# Side-chain swaps in a nanobody against a ketosteroid isomerase-like protein

The target was the ketosteroid isomerase-like protein from Hephaestia caeni.

Target sequence: MTDTPESMNLLADRFFTAVEAGDIDMIANIYAEDGIIWKSFDEIETTAAQSLAYLAGARGRLRDVKYKNIRRSVFAGGFVQQHRYTCIRRSDGKAFDFPACLVVTVQDNRFVRIEEYYDSTNRKELISGD

Starting nanobody, numbered sequentially rather than by an antibody scheme: EVQLVESGGGLVQTGDSLRLSCAASGSISSGAMFAWFRQAPGKQRELVARVHKGDQTFYADFAKVRFTISRDTAKQTVYLQMSSLRPEDTAVYYCAVIRRSSVYWGQGTQVTVSS

Computed backbone of the complex, before any changes:
Amino acid sequence: MTDTPESMNLLADRFFTAVEAGDIDMIANIYAEDGIIWKSFDEIETTAAQSLAYLAGARGRLRDVKYKNIRRSVFAGGFVQQHRYTCIRRSDGKAFDFPACLVVTVQDNRFVRIEEYYDSTNRKELISGD
Amino acid sequence: EVQLVESGGGLVQTGDSLRLSCAASGSISSGAMFAWFRQAPGKQRELVARVHKGDQTFYADFAKVRFTISRDTAKQTVYLQMSSLRPEDTAVYYCAVIRRSSVYWGQGTQVTVSS
């Protein structure tokens, strides 16, 4: 139940901690079954299942995933969060550190929509290096 | 950096209309999302409306009938047209813009609706 700022923050904290840990089962429990993830750099909507598959593969490609400098503004039905995303690519050891902003819509304690805003330059390099 | 300046708030009567404006400085072309939020005393901030690229809009349930969000890309301005105002619409209204991984918030404009 996310009808208070405190409960929304707890849900958000669980989600980002799960991503850092590669805890795909927890992420799947937080995604709505028909949840959508949209990214500004390609404007493609992906399904929760596609996102889970990507994140599961990311455990083999990336290490030391961290969300840093989190600034979150909770509202009724969701939150906006700015952060830096950092990781190390396993294939060549390259470190990545880029800012992002997320708008997350929450219904019934589940993420029904995540809109991610990135500077595309850093994101393209991370993807293309493998 | 982007700075946002809201205007158009004030004291009005039940049933009146108001148009809020939020002007953005700096470059915020294509892809930016504009939103209006509000916060009444003692309550959680809540989304009123947002507009995406291509003028796709979303509204909170309380706003769907009475409020309209729109934008003028040339002026880098977003508007909230509010009609049939009620005392429960009394709040500070905040503009927000999301661009390139950052969220920018305005300082807010007070709307007070007397009964």
């Amino acid at each position: 139940m996310t009808d208070t700022p405190e409960s929304m923050n707890l849900l958000a904290d669980r989600f980002f901690t799960a991503v850092e840990a590669g805890d795909i089962d927890m992420i799947a429990n937080i995604y709505a079954e028909d949840g959508i993830i949209w990214k500004s750099f390609d404007e493609i909507e992906t399904t929760a299942a596609q996102s889970l598959a990507y994140l599961a593969g990311a455990r083999g490609r990336l290490r030391d995933v961290k969300y840093k400098n989190i600034r979150r503004s909770v509202f009724a039905g969701g939150f906006v969060q700015q952060h830096r995303y950092t990781c190390i690519r396993r294939s060549d050891g390259k470190a990545f550190d880029f800012p992002a902003c997320l708008v997350v819509t929450v219904q019934d304690n589940r993420f029904v929509r995540i809109e991610e805003y990135y500077d595309s330059t850093n994101r393209k390099e991370l993807i293309s290096g493998d | 950096e982007v700075q946002l300046v809201e205007s158009g708030g004030g004291l009005v009567q039940t049933g009146d209309s108001l148009r809020l404006s939020c002007a953005a400085s700096g470059s915020i072309s294509s892809g930016a999302m504009f939103a209006w939020f509000r916060q009444a005393p003692g309550k959680q901030r809540e989304l009123v409306a947002r507009v995406h690229k291509g003028d796709q809009t979303f509204y909170a349930d309380f706003a769907k009938v009475r409020f309209t969000i729109s934008r003028d890309t040339a002026k880098q301005t977003v508007y909230l047209q509010m009609s049939s105002l009620r005392p429960e619409d009394t709040a500070v209204y905040y503009c927000a813009v999301i661009r390139r991984s950052s969220v920018y918030w305005g300082q807010g404009t007070q709307v007070t609706v007397s009964s």

All structures and binding effects described here came from computation, not from measurement.

## CDR2 and its neighbouring loops

The first variant carried H52S in CDR2. The starting design could not be placed reliably on the target, so its His52 had no contacts to assign. Predicted affinity showed an improvement over the start, and the swap was kept. Ser52 only grazed the target's Glu115 and Tyr117. Such light contact suggested that removing the bulky imidazole ring mattered more than anything serine added.

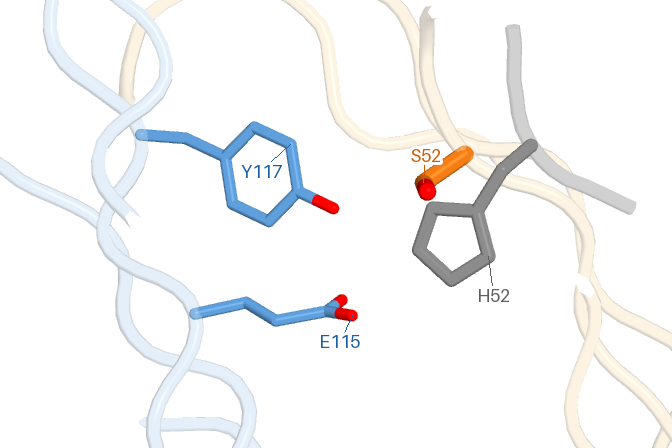
H52S beside target Glu115 and Tyr117, with the old side chain in gray, the new one in orange and target residues in blue. Dashes in these pictures mark polar contacts in a single prediction; only those that persist from model to model count as bonds in the text.

Next came Q56K+S102R. In CDR2, Gln56 had hydrogen-bonded to target Arg113, while Ser102 in CDR3 had brushed target Gln82 and Cys101. When binding was modelled, the result was a gain over the best design so far, and both swaps were carried forward.

Lys56 formed a salt bridge with target Glu45, though it also sat near the positive Arg113. Arg102 made the same faint contacts as serine, and the backbone of binder Val103 gained a hydrogen bond to target Gln82. Either new interaction could have helped, so neither swap could take the credit alone.

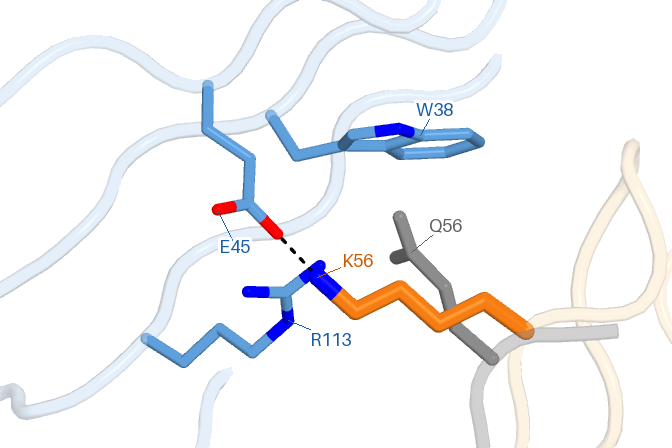
Q56K with target Trp38, Glu45 and Arg113.

## CDR1 and the CDR3 contact with target Gln82

In S30D+V103A, the outgoing Ser30 of CDR1 had no lasting target contact, whereas binder Val103 had rested against target Val80 and Gln82 and made that backbone hydrogen bond. With the pair introduced, the computed verdict for binding was improvement, and this became the best design so far.

Asp30 found no regular partner either. Ala103 gave up Val80 but kept both the packing and the hydrogen bond at Gln82, and binder Met33 and Ile98 now packed against the target's own Val103. The smaller side chain may have let the loops settle closer to the target's strands.

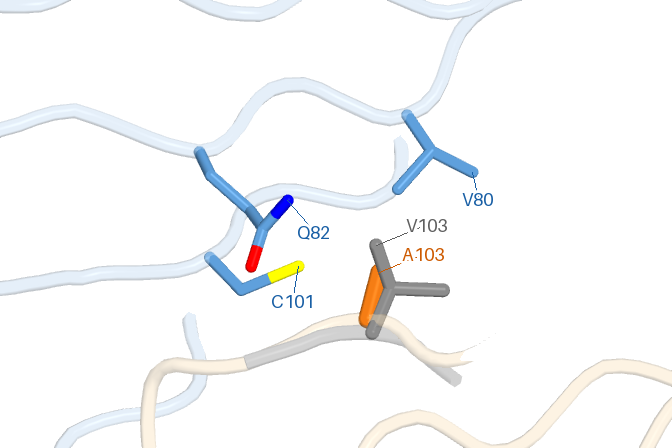
The binder's V103A swap with target Val80, Gln82 and Cys101.

A103V then put valine back in place of the alanine lying against target Gln82, leaving binder Asp30 as it was. Introducing it lowered predicted affinity, so alanine stayed. Valine packed against target Val80 and Gln82 without the backbone hydrogen bond. Added packing of binder Arg50 on target Val103 and binder Phe58 on target Arg113 did not compensate.

This reversal isolated position 103 and showed that alanine was favored in this background. Valine had made the hydrogen bond earlier, so its bulk probably made that geometry harder to reach without ruling it out.

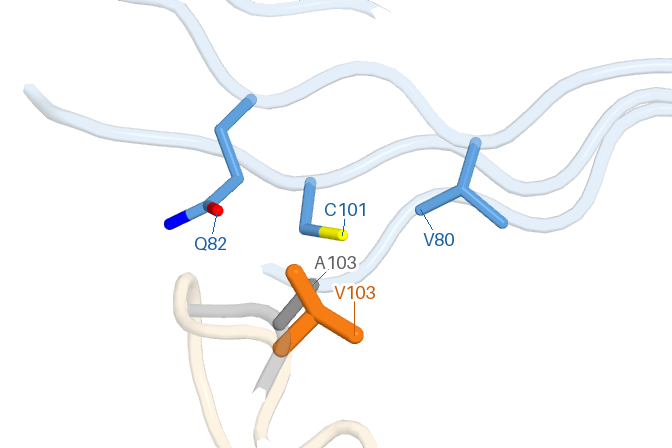
The binder's A103V swap with target Val80, Gln82 and Cys101.

## CDR3 against the target's strands and adjoining loop

I98E changed a CDR3 isoleucine that had nestled against target Cys101, Val103 and Tyr117. Predicted affinity showed a steep decline from the best design so far, and the swap was dropped. The variant had no dependable placement on the target. A likely reason was the cost of stripping water from a carboxylate and pressing it onto a largely nonpolar patch.

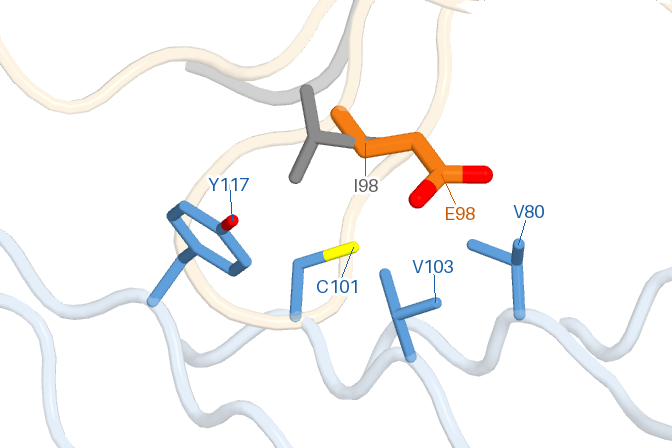
I98E overlaid on the earlier design's pose, with target Val80, Cys101, Val103 and Tyr117.

R100L+R102W replaced two CDR3 arginines. Arg100 had packed against target Asp119, formed a salt bridge with it, and shared a main-chain hydrogen bond with target Tyr118. Arg102 had only skimmed target Gln82 and Cys101. Modelled binding came out as a loss relative to the best design so far, so both arginines remained.

Leu100 preserved the main-chain bond but lost the Asp119 contacts, and Trp102 gained no real packing for all its size. The hydrogen bond from binder Ala103 to target Gln82 also disappeared. The lost polar contacts were a plausible cause, though the effects of the two swaps could not be separated.

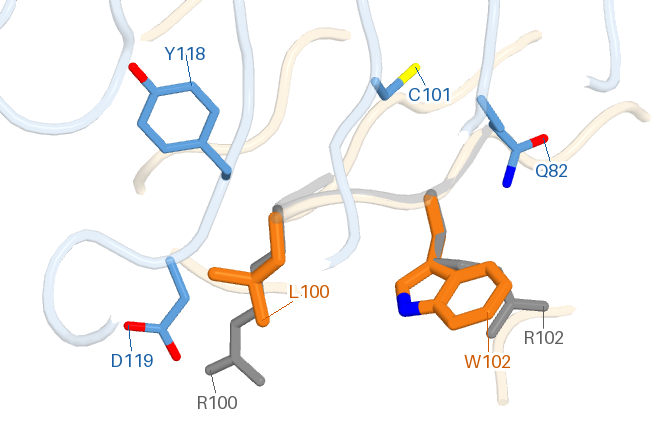
R100L+R102W with target Gln82, Cys101, Tyr118 and Asp119.

## Position 50 of CDR2 and the middle of CDR3

R50A trimmed a CDR2 arginine that had formed a salt bridge with target Glu115 while lying close to target Arg113. With alanine there, the predicted verdict was severely impaired binding, and the variant was set aside. No trustworthy binding geometry emerged. The salt bridge was apparently worth more than any relief from repulsion between the two arginines.

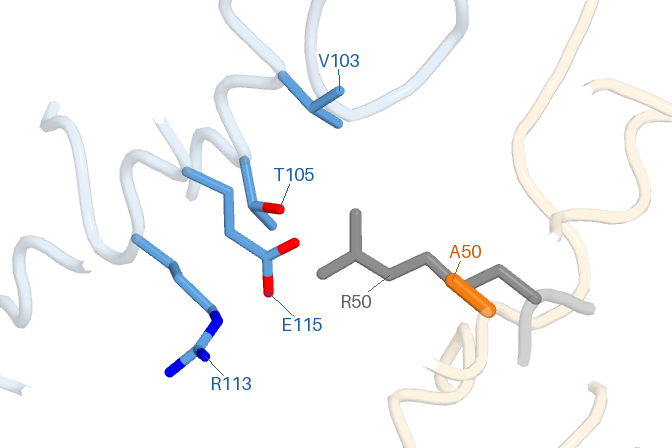
R50A with target Val103, Thr105, Arg113 and Glu115.

S101I enlarged a CDR3 serine that had been tucked against target Pro99 and Ala100. Introducing it sharply lowered computed affinity, and serine was retained. The nanobody no longer settled into a clear position. Isoleucine was probably too large for a spot where the loop ran close to the target.

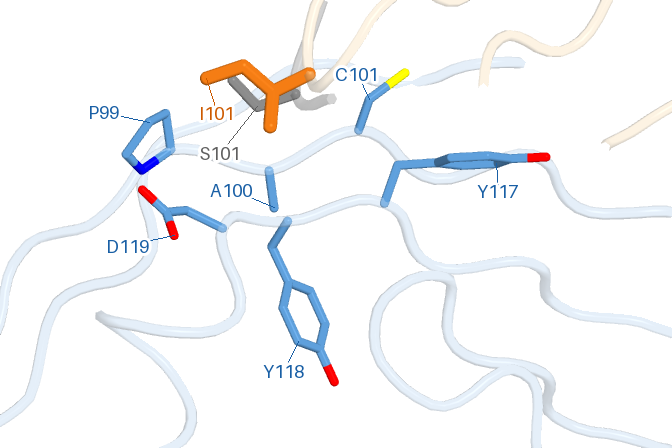
S101I with target Pro99, Ala100, Cys101, Tyr117, Tyr118 and Asp119.

R50S put a small polar residue in place of the arginine paired with target Glu115. Predicted affinity fell far below that of the best design so far, which stayed unchanged. Ser50 made no persistent contact with the target. A hydroxyl can hydrogen-bond to glutamate, but this one presumably lacked the reach, and it offered no positive charge.

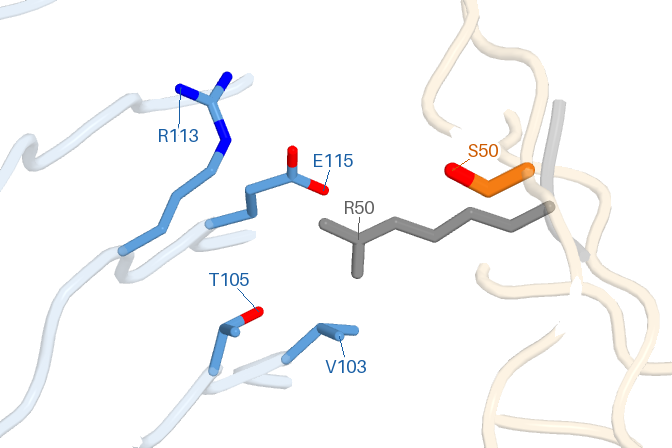
R50S with target Val103, Thr105, Arg113 and Glu115.

R102S+A103H altered adjacent CDR3 residues. Arg102 had lightly touched target Gln82 and Cys101, and Ala103 had packed against Gln82 and bonded to it through the backbone. The modelled result for binding was a heavy loss, and neither swap was kept. The complex was too uncertain to read contacts from. Crowding by histidine would fit the earlier preference for alanine over valine, but losing Arg102 could also have contributed.

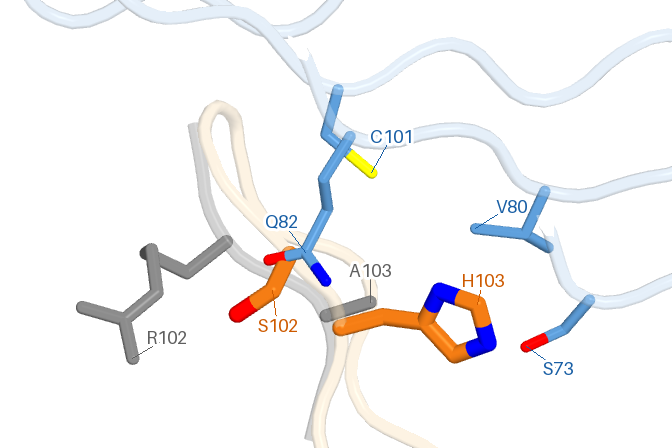
R102S+A103H overlaid on the earlier design's pose, with target Ser73, Val80, Gln82 and Cys101.

S101T added a methyl group to the serine resting on target Pro99 and Ala100. The verdict for predicted binding was essentially no change, so the best design so far kept serine. Thr101 held both contacts and also packed against target Tyr118, while binder Arg100 lost its main-chain hydrogen bond to that same residue. The gain and the loss may have roughly cancelled.

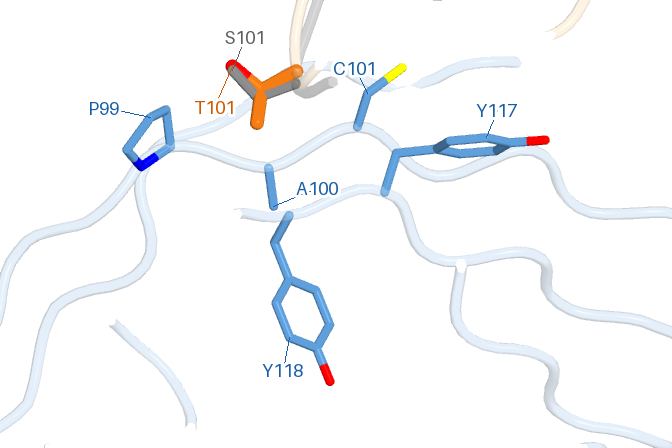
S101T with target Pro99, Ala100, Cys101, Tyr117 and Tyr118.

I98D placed aspartate where the binder's isoleucine had covered target Cys101, Val103 and Tyr117. This swap greatly lowered expected affinity and was discarded. As with glutamate, no convincing complex was found. Acids of two lengths fared alike, which pointed to buried charge and lost hydrophobic packing more than to a problem of reach.

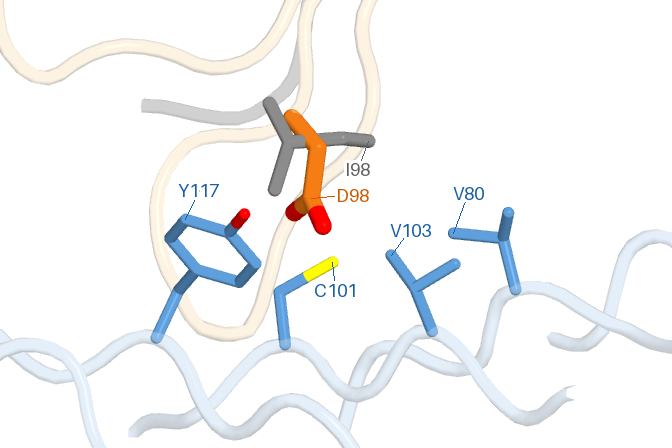
I98D overlaid on the earlier design's pose, with target Val80, Cys101, Val103 and Tyr117.

S101E+R102G replaced the serine against target Pro99 and Ala100, along with the arginine grazing target Gln82 and Cys101. Computed affinity showed a large decline from the best design so far, and the pair was dropped. The variant's position on the target was unresolved. Glutamate may have been too big for the site, or glycine may have made CDR3 too flexible, and this variant could not distinguish the two.

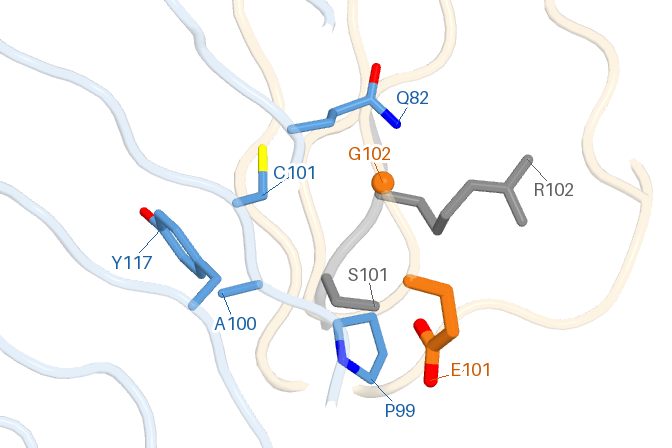
S101E+R102G with target Gln82, Pro99, Ala100, Cys101 and Tyr117.

R50H exchanged the arginine bridging to target Glu115 for histidine. When binding was modelled, the result was a major loss, so arginine stayed. His50 made only glancing contact with target Thr105 and Glu115, and binder Met33 picked up packing against Glu115. Being shorter and mostly uncharged at neutral pH, histidine probably could not stand in for the salt bridge.

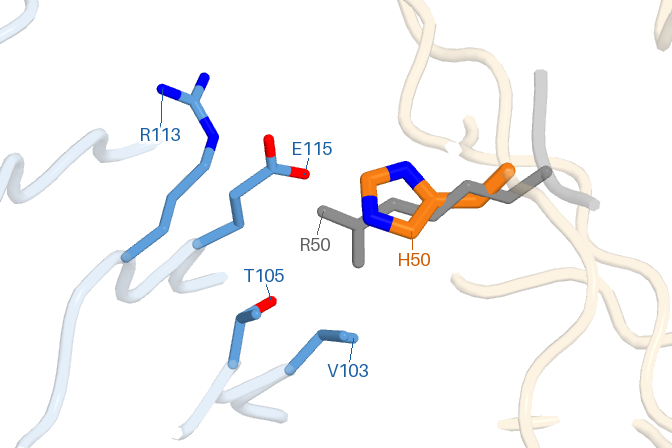
R50H with target Val103, Thr105, Arg113 and Glu115.

R50N offered target Glu115 a neutral amide in place of the same arginine. With it introduced, the predicted verdict was strong impairment, and the best design so far stood. The nanobody could not be positioned with any certainty. Alanine, serine, histidine and asparagine had all fared badly here, suggesting a need for arginine's length, its charge or both.

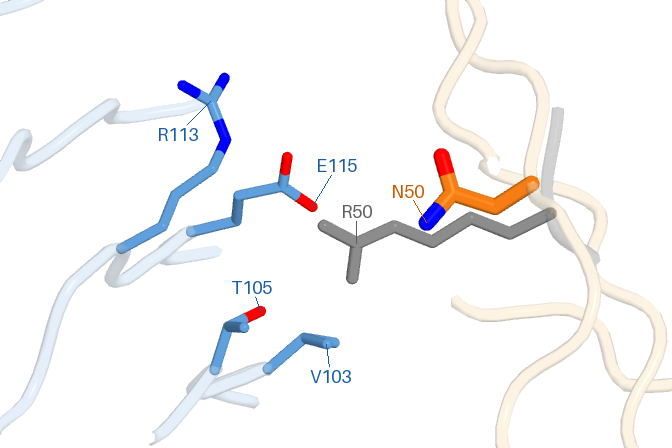
R50N with target Val103, Thr105, Arg113 and Glu115.

## CDR3 positions 99 and 101

R99S changed a CDR3 arginine that had made no sustained contact with the target. Introducing it greatly raised predicted affinity, and the variant became the best design so far. Ser99 had no steady partner either, and elsewhere binder Leu47 stopped packing against target Phe75, as did binder Lys53 against target Glu43.

The contacts did not explain this gain. One possibility was that removing a positive charge near binder Arg100 and Arg102 helped CDR3 adopt its bound shape.

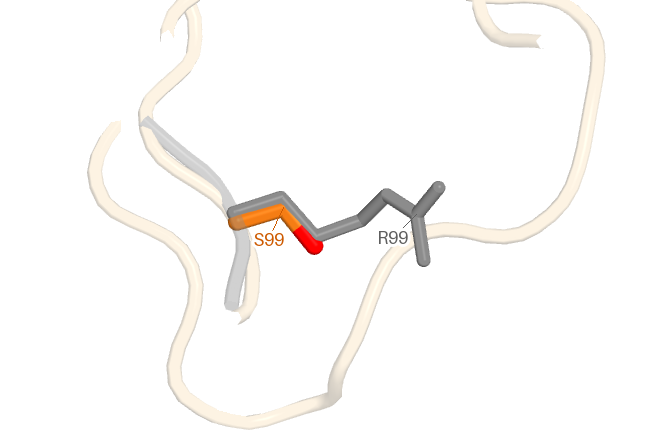
R99S in the binder, with no target residue near enough to be drawn.

S101A, made with Ser99 in place, removed the hydroxyl from the serine lying against target Pro99 and Ala100. Predicted affinity showed no real departure from the best design so far, and Ser101 was kept. Ala101 packed against the same residues. Since alanine, serine and threonine were tolerated and isoleucine was not, small size seemed to matter more than the hydroxyl.

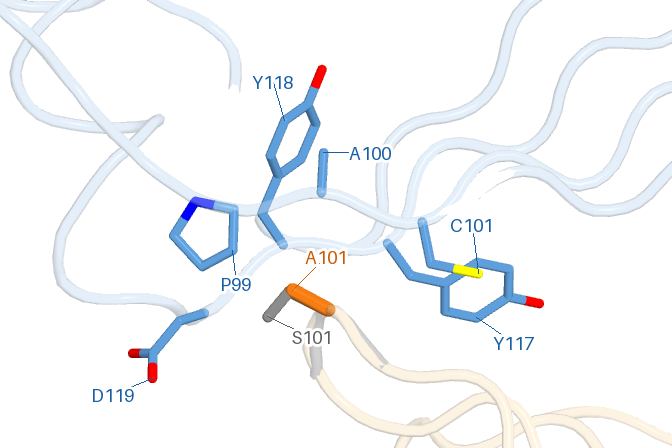
S101A with target Pro99, Ala100, Cys101, Tyr117, Tyr118 and Asp119.

## The whole interface

The best design overall carried S30D+H52S+Q56K+R99S+S102R+V103A. It was predicted to bind far better than the start, with a confidently modelled interface.

Final sequence: EVQLVESGGGLVQTGDSLRLSCAASGSISDGAMFAWFRQAPGKQRELVARVSKGDKTFYADFAKVRFTISRDTAKQTVYLQMSSLRPEDTAVYYCAVISRSRAYWGQGTQVTVSS

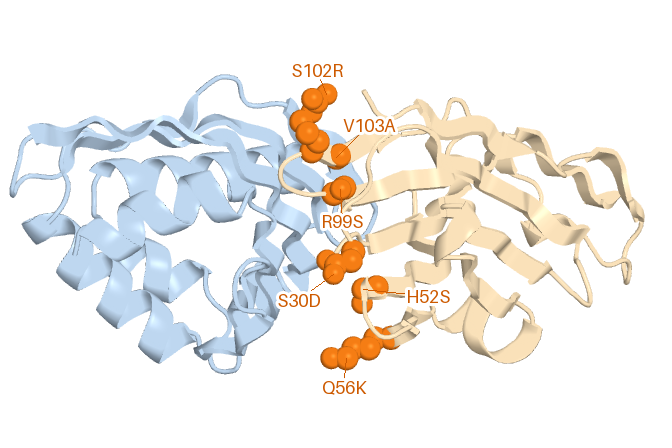
The final complex, with the target in pale blue, the binder in pale orange and side chains that differ from the start as orange spheres.

The nanobody's framework supplied part of this interface, although no swap tested it. Its Phe37 and Arg45 packed against target Phe75, and its Trp105 against target Ser73 and Val80. Binder Gln44 lay against target Pro5 and Ala76 and hydrogen-bonded to the backbone of target Asp3, while binder Arg45 shared a main-chain bond with Ala76.

In the loops, binder Met33 covered target Val103 and Tyr117, and binder Lys53 formed a salt bridge with target Glu43. The earlier salt bridges from binder Lys56 and Arg100 were absent from the final model, and binder Arg102 sat near the like-charged target Arg71, so the case for those three charges was uncertain.

For a binder to this target, the predictions favored a hydrophobic residue such as isoleucine at position 98, against target Cys101, Val103 and Tyr117, and a long, positive arginine at 50 to reach target Glu115. They favored small side chains in several other places: serine over histidine at 52, serine over arginine at 99, serine, alanine or threonine at 101, and alanine at 103. The favored CDR3 also kept its backbone hydrogen bonds from position 100 to target Tyr118 and from 103 to target Gln82. The predictions argued against acids at 98, shorter neutral residues at 50, bulk at 101 or 103, and replacing both Arg100 and Arg102 with hydrophobic residues.